# Antibody substitutions at the strand face of a SnoaL-like protein

The target was a SnoaL-like protein from Bradyrhizobium: MRTLISSASHTAIIALTALVSAAFAQAAGGRGSLVDARAIVAAELAGEKALGPCRIDGEAWMTYPVPADLARKYLGRRTGASPAPPPASPRATIDPRGARPEIFCSNAEHRGRRDAAITALGPGERTTQISLGYTFPAFDAAGRTAIVIVEHDVGTWRREDDGSRVRTSGEMFGAAHVYKKRGRRWTLVADDEVYSGLY

The starting binder was an antibody Fv: VH: EVQLVQSGAEVKKPGSSVKVSCKASGYTDTVSPISWVRQAPGQGLEWMGEIDLYDDTTYYAQKFQGRVTITADESTSTAYMELSSLRSEDTAVYYCARGRSSHKALEYWGQGTLVTVSS VL: NFMLTQPHSVSESPGKTVTISCTRSSGSIGNYSVQWYQQRPGSAPTTVIYRNVMRSSGVPDRFSGSIDSSSNSASLTISGLKTEDEADYYCQSNEGSSSNAVFGGGTKLTVL

This is the structural model for those sequences.
Amino acid sequence: MRTLISSASHTAIIALTALVSAAFAQAAGGRGSLVDARAIVAAELAGEKALGPCRIDGEAWMTYPVPADLARKYLGRRTGASPAPPPASPRATIDPRGARPEIFCSNAEHRGRRDAAITALGPGERTTQISLGYTFPAFDAAGRTAIVIVEHDVGTWRREDDGSRVRTSGEMFGAAHVYKKRGRRWTLVADDEVYSGLY
Amino acid sequence: EVQLVQSGAEVKKPGSSVKVSCKASGYTDTVSPISWVRQAPGQGLEWMGEIDLYDDTTYYAQKFQGRVTITADESTSTAYMELSSLRSEDTAVYYCARGRSSHKALEYWGQGTLVTVSS
Amino acid sequence: NFMLTQPHSVSESPGKTVTISCTRSSGSIGNYSVQWYQQRPGSAPTTVIYRNVMRSSGVPDRFSGSIDSSSNSASLTISGLKTEDEADYYCQSNEGSSSNAVFGGGTKLTVL
């Protein structure tokens, strides 16, 4: 089980996302607006207990498609949905006024900061590295229901007595957060597991 | 930010029923399941069941199947747990708790309700 | 159904490190998230660790969680023990897709 989700998990998920995308272009263009997307993602940030510096890619949304059973249950779609190209970056959606620039960095910057933190470990010290991923919201036809896939990728590294640095744990979790528009507000109405695993 | 306030302590006779309430106030999350967990004196935590507020689906631990009923009233933001056919071993503190279904963490806990079953 | 087995008690001196184990009887420990709760006498439990390794808000970084697939167990590690850490600790995990939560039997931590 663990080896199936290790280094290949992120690559396999991205590749599967691309393949499914070709089958579902019509559903990706639902009626949601950027205003609605901002409200939904603001609610996501308000509830995110793992928010912190350099944890969100400000330039690229996660491209994981909504699983077919969840798209059918919550969005009224026959098959799974891939997102259309989003109208705005994560940074422009999440923090349009630049109030929290520190929470963003690219995947490459995150890896660089992770590697630096691992290198800087003293004897017996540990570092836990967290990456948060979000899809742009996928909307139903009416624009009143939306799904965001949320991923937490958490790795822990330690410096051994012999000076080596090892990953002591790696966890990846994906959840579907379902929102409904009630008046002018978007309210979380479901929170379903999509995937979980060790690497 | 979320508070769960439970009804007060109760003393019950064997064979009767008890209905404990759990009122939610404050908001970050309105649809996470509401779970019920009990703890007998000097004992550990025991999960009893939960209700998923999205579709009102209930889940019960096998031990309590047939004796426990969990309901919710959205208009009052209150969940209820009713345990019937009470026995002395049902004497416990009963907690409501709320969390996210994606990882089943119980993030918010009520203060607990002591139910004493004695003749 | 499955069980989560914890030691009944552990003790250690202030400043030292303690590890509390949580062994799953069937099914893989890595298939479902493990949570850890702290309960002081007379109080409701509070979450310390969720999703195997994530600290709840306000929990010091000397608390950490881990998973070991080879022993099919989870662990809570508390370094730099303080007298305020004295409490009962419970692990929790699930069976199936949604609902059947199971708690470990609990571990009483004494800080001498």

The site lay mostly on β-strands, where hydrophobic V154, F173, L188 and V189 were mixed with acidic E171, D191, D192 and E193. A helix contributed K73 and Y74. VH met the stretch from L188 to D191, while VL covered V154, E171 and F173. Antibody residues carry a VH or VL label, unlabelled residues belong to the target, and numbering is sequential along each chain.

All structures were computed, and the effects on binding are predictions that no experiment has checked. Each mutant was compared with the parent sequence, meaning the best design up to that point.

## The VH loops along L188 to D191

VH Y54→F removed the hydroxyl from a CDR-H2 tyrosine that rested against Y74 and V189. The substitution was expected to hurt binding. The mutant could not be placed reliably on the target, so a role for the hydroxyl, perhaps in keeping the ring's tip polar, could only be inferred.

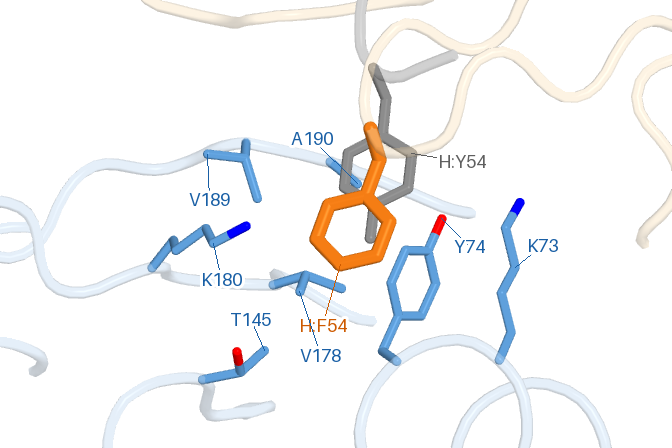
VH Y54→F near Y74, K180 and V189, with the old side chain gray, the new one orange and target residues blue. Each close-up shows one of several predicted models, with close polar atoms joined by dashes; a bond that most other predictions lack is treated as absent in the text.

VH T30→S + S101→Y altered a CDR-H1 threonine that grazed T187 and L188, and a CDR-H3 serine hydrogen-bonded to the backbone of D191. Together they were expected to hurt. No dependable binding mode emerged. A bulky ring may have crowded the strand, but its effect could not be separated from the loss of the threonine's methyl group.

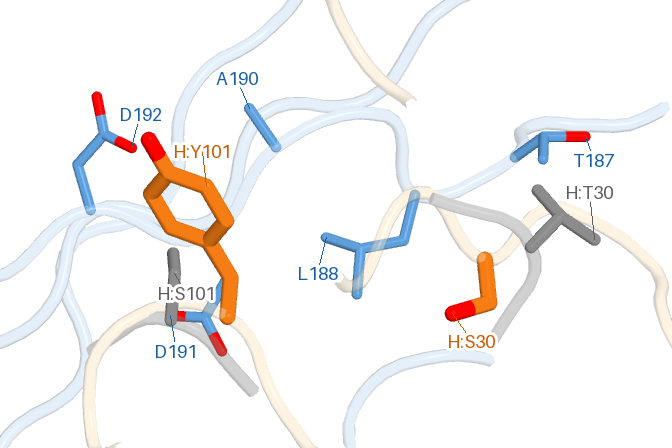
VH T30→S + S101→Y, laid onto the parent's pose, near T187, L188, D191 and D192.

In VH E107→W, tryptophan replaced a CDR-H3 glutamate that only just reached K49. This was expected to hurt, and the position of the antibody became uncertain. The acid may have offered a useful attraction to the lysine, or the indole may have been too large.

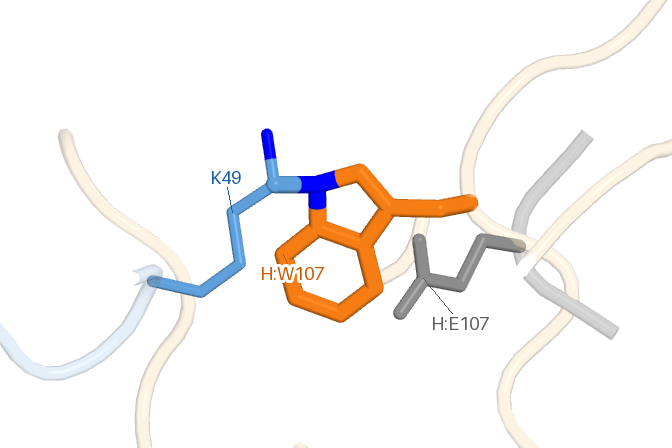
VH E107→W beside K49.

VH S102→N lengthened a CDR-H3 side chain that hydrogen-bonded to D191. The expected effect was to hurt binding, and no convincing complex was obtained. Asparagine can also donate hydrogen bonds, which suggested that the size or exact reach of serine mattered as well as its polarity.

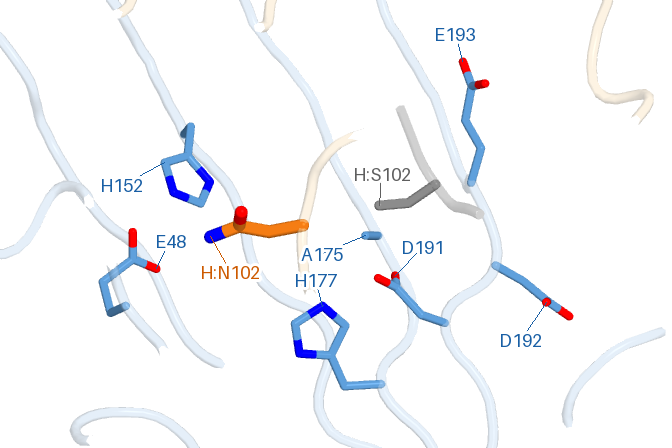
VH S102→N, superimposed on the parent's pose, among A175, H177 and D191.

Next door, VH R100→Y replaced an arginine that hydrogen-bonded to H177 and lay against D191. Tyrosine was expected to hurt. Its contacts could not be assigned, but a rigid, neutral ring was plausibly a poor substitute for a flexible cation beside an aspartate.

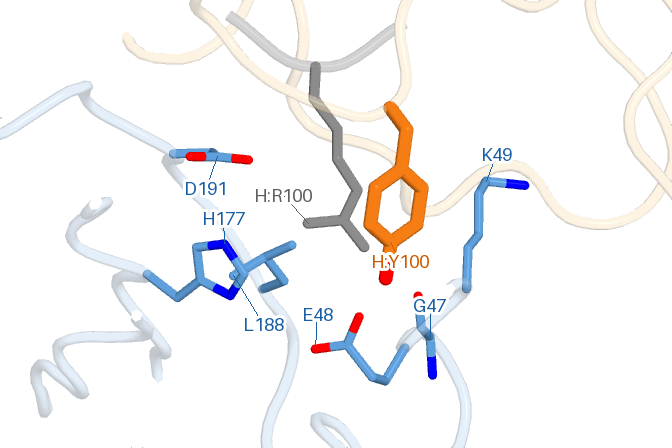
VH R100→Y near H177, L188 and D191.

VH Y54→N exchanged the ring that leaned on Y74 and V189 for a small amide. It too was expected to hurt, leaving the starting Fv as the parent sequence. There was no trustworthy pose to inspect. With phenylalanine also disfavored, the position seemed to need both the aromatic surface and the hydroxyl.

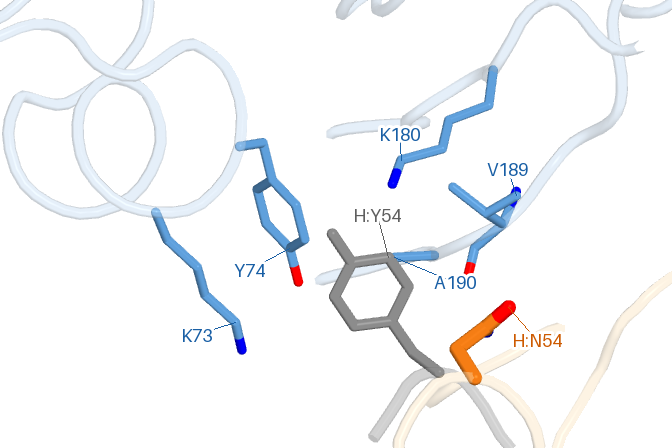
VH Y54→N, laid onto the parent's pose, near Y74, V189 and A190.

## CDR-L2 and CDR-L3

VL R51→H shortened a CDR-L2 residue that hydrogen-bonded to H152 and lay against both H152 and F173. The substitution was expected to help and entered the parent sequence. Histidine kept the F173 contact but traded H152 for E171, which it touched and hydrogen-bonded to. Across the interface, VH S101 gained a hydrogen bond to D192, VH S102 came against D192, and VH E107 formed a salt bridge with K49. The compact ring may have let the whole Fv settle more favorably on the strands.

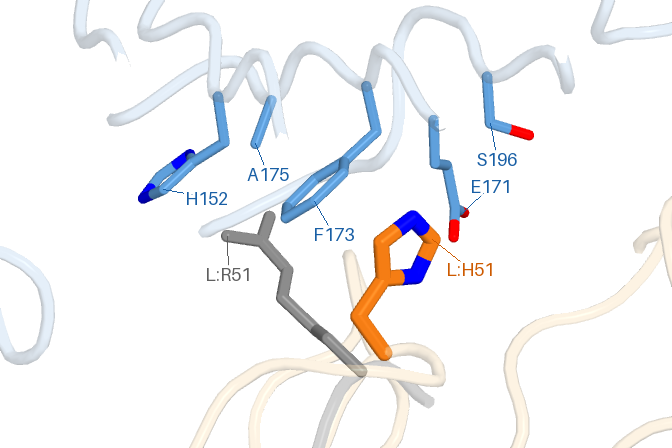
VL R51→H among H152, E171 and F173.

VL S97→Y enlarged a CDR-L3 serine that had no consistent partner on the target. It was expected to hurt, though with some doubt, and serine stayed. Tyrosine found no steady partner either, while the contacts of VH D29 with T187, VH S101 with D192 and VH E107 with K49 disappeared. Nothing local explained those distant losses.

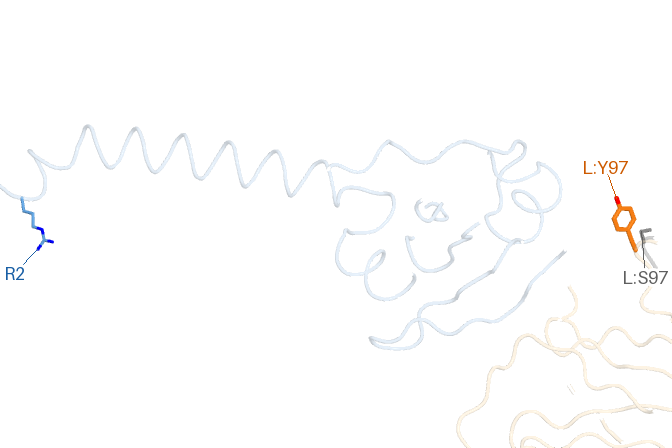
VL S97→Y with target residue R2.

## CDR-H3 on the acidic strand, and CDR-L1 beside L198

VH S101→K put a positive charge in place of the serine that now hydrogen-bonded to D192 and the backbone of D191. Lysine was expected to help greatly, and it was carried forward. It lay along D192 and formed a salt bridge with it, despite the nearby positive charge of K73. VH K104 also gained a salt bridge with E193, and VH Y54 reached A190. VH S102 exchanged one backbone hydrogen bond to D191 for another and lost its packing there, while VH D29 left T187. Better charge pairing with the acidic strand probably outweighed these costs.

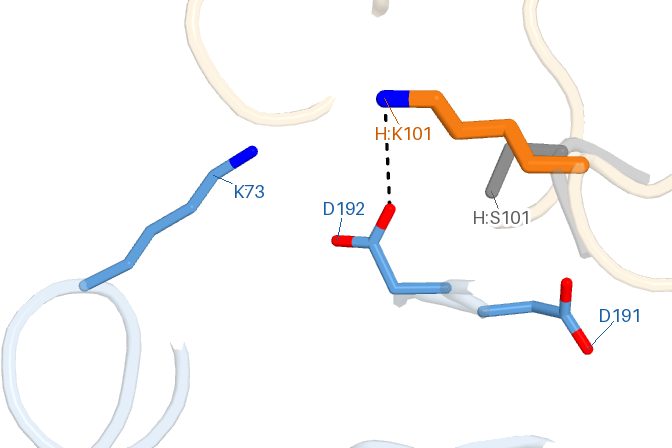
VH S101→K beside K73, D191 and D192.

VH S102→R added another cation to the loop, replacing the serine that sat against A175 and held D191 through both side chain and backbone. This was expected to hurt severely. The mutant had no well-defined position on the target. Arginine's charge suited the neighborhood, so the likelier problem was a lack of room.

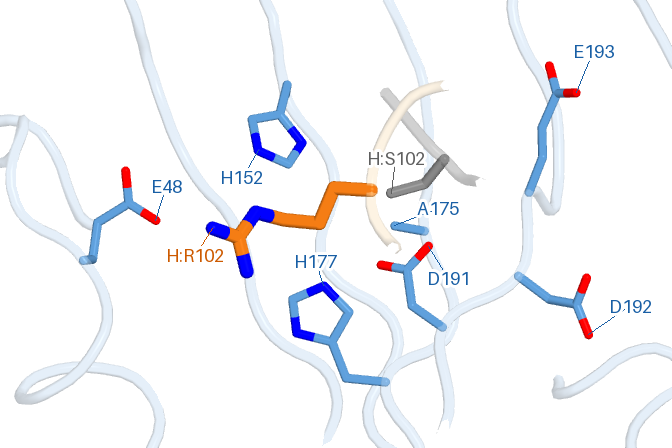
VH S102→R, superimposed on the parent's pose, near A175, H177, D191 and E193.

In CDR-L1, VL G30→R gave a side chain to a glycine that brushed L198. Binding was expected to stay about the same, and glycine was retained. Arginine leaned on L198 and hydrogen-bonded to its backbone, but these peripheral contacts may only have repaid the cost of ordering a long side chain.

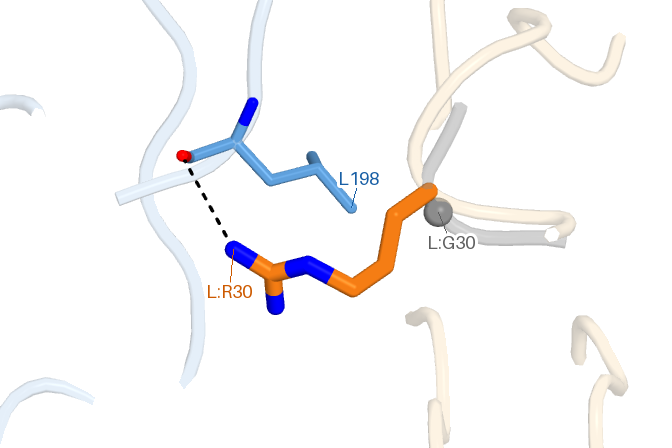
VL G30→R beside L198.

VH K101→H + S102→I replaced both the lysine paired with D192 and the serine that contacted A175 and D191. The pair was expected to hurt badly, and it yielded no reliable complex. Histidine is mostly neutral and isoleucine has no hydroxyl, so both side-chain links to the aspartates were probably compromised, although the blame could not be apportioned.

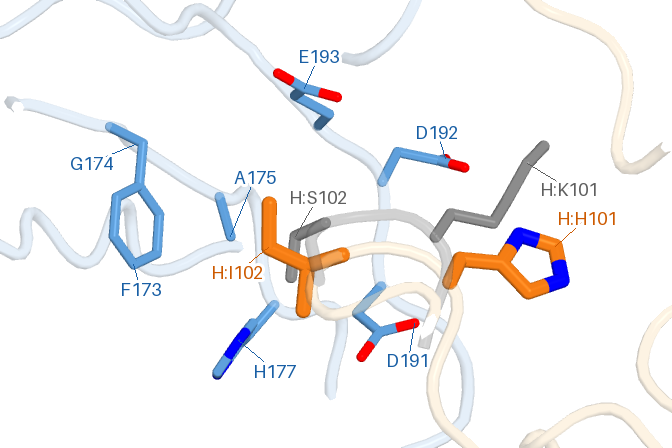
VH K101→H + S102→I near A175, D191 and D192.

VH S102→T added just a methyl group to the serine lying against A175 and bonded to D191. The substitution was expected to hurt a great deal. Threonine touched both residues and kept a side-chain hydrogen bond to D191, but the backbone hydrogen bond was gone. A salt bridge gained between VH E107 and K49 did not compensate. Branching may have nudged the loop out of register, in keeping with the poor showing of every larger residue tried here.

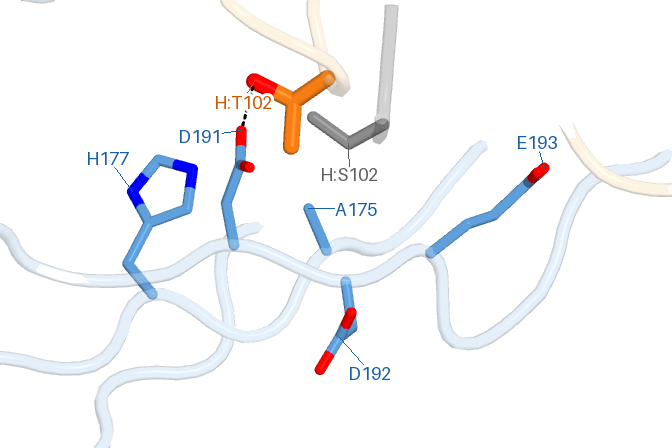
VH S102→T among A175, H177 and D191.

## The VL loops around E171 and F173

VL G30→V + S33→Y enlarged two CDR-L1 residues, the glycine at the fringe of L198 and a serine without a regular contact. The combination was expected to hurt and was dropped. Yet valine met L198, tyrosine lay over E171 and S196, and VL S57 reached K49. These added contacts did not explain the result, though covering a carboxylate or losing glycine's flexibility could have carried a cost.

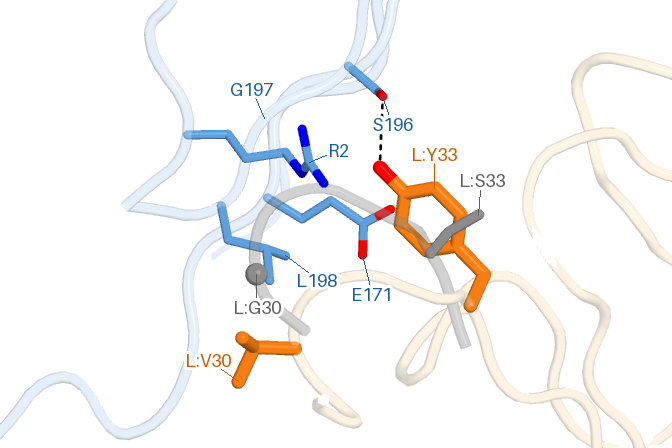
VL G30→V + S33→Y near E171, S196 and L198.

VL Y32→F + M54→I changed a CDR-L1 tyrosine with no lasting target contact and a CDR-L2 methionine resting on V154 and F173. These substitutions were expected to help, and both joined the parent sequence. Phenylalanine likewise made no steady contact, while isoleucine kept the methionine's two partners. A less flexible aliphatic side chain may have suited that hydrophobic patch, but neither substitution was tested alone.

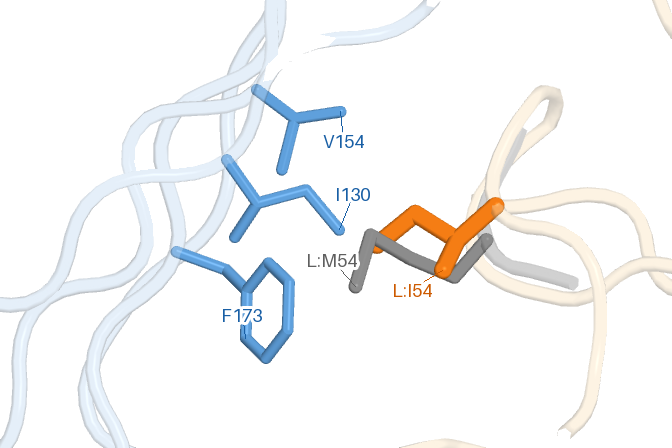
VL M54→I beside I130, V154 and F173.

VL S33→R + I54→F replaced a serine that now skimmed E171 and S196, along with the isoleucine on V154 and F173. The expected effect was to hurt binding sharply. Arginine formed salt bridges with E171 and E193, phenylalanine spread across A50, I130, H152, V154 and F173, and VL V53 met T128. However, the Fv shifted, breaking the salt bridge from VH D52 to K73 and the packing of VH Y54 against K180 and VH K104 against E193. One or both larger residues apparently gained local contacts at the expense of the VH fit.

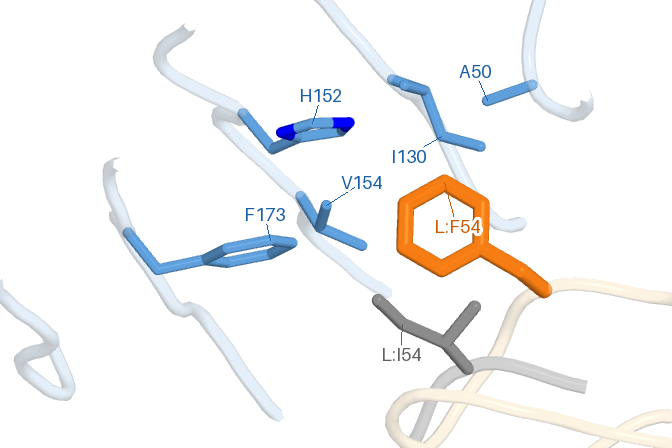
VL I54→F among A50, I130, H152, V154 and F173.

## The interface as a whole

The best design carried VH S101→K and VL Y32→F + R51→H + M54→I, which together were expected to help greatly relative to the starting Fv.

Its sequence was: VH: EVQLVQSGAEVKKPGSSVKVSCKASGYTDTVSPISWVRQAPGQGLEWMGEIDLYDDTTYYAQKFQGRVTITADESTSTAYMELSSLRSEDTAVYYCARGRKSHKALEYWGQGTLVTVSS VL: NFMLTQPHSVSESPGKTVTISCTRSSGSIGNFSVQWYQQRPGSAPTTVIYHNVIRSSGVPDRFSGSIDSSSNSASLTISGLKTEDEADYYCQSNEGSSSNAVFGGGTKLTVL

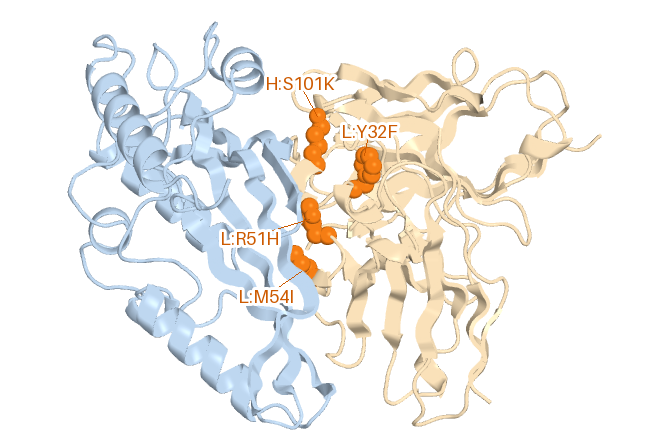
The whole final complex, with the target pale blue, the binder pale orange and side chains that differ from the start as orange spheres.

The predictions favored a basic CDR-H3 laid along the target's acidic strand. In the best design, VH R100 and VH K104 formed salt bridges with D191 and E193. VH K101 lay against D192, although its earlier salt bridge was no longer evident, and bonded to D191 through its backbone. Amid these cations, VH position 102 called for serine, small enough to fit against A175 while hydrogen-bonding to D191.

On one flank, the preferred arrangement kept tyrosine at VH position 54 against Y74, K180, V189 and A190, supported by VH T30 and VH V31 on the strand and VH D52 paired with K73. On the other, it placed compact hydrogen-bonding residues, VL H51 and VL N52, at E171, and a medium-sized aliphatic residue, VL I54, on V154 and F173.

The predictions argued against enlarging VH S102, trimming VH Y54, or introducing large aromatic residues into CDR-H3. Extra bulk around the VL rim brought no expected benefit even when it added contacts, so any gain there had to be weighed against the fit of the rest of the interface.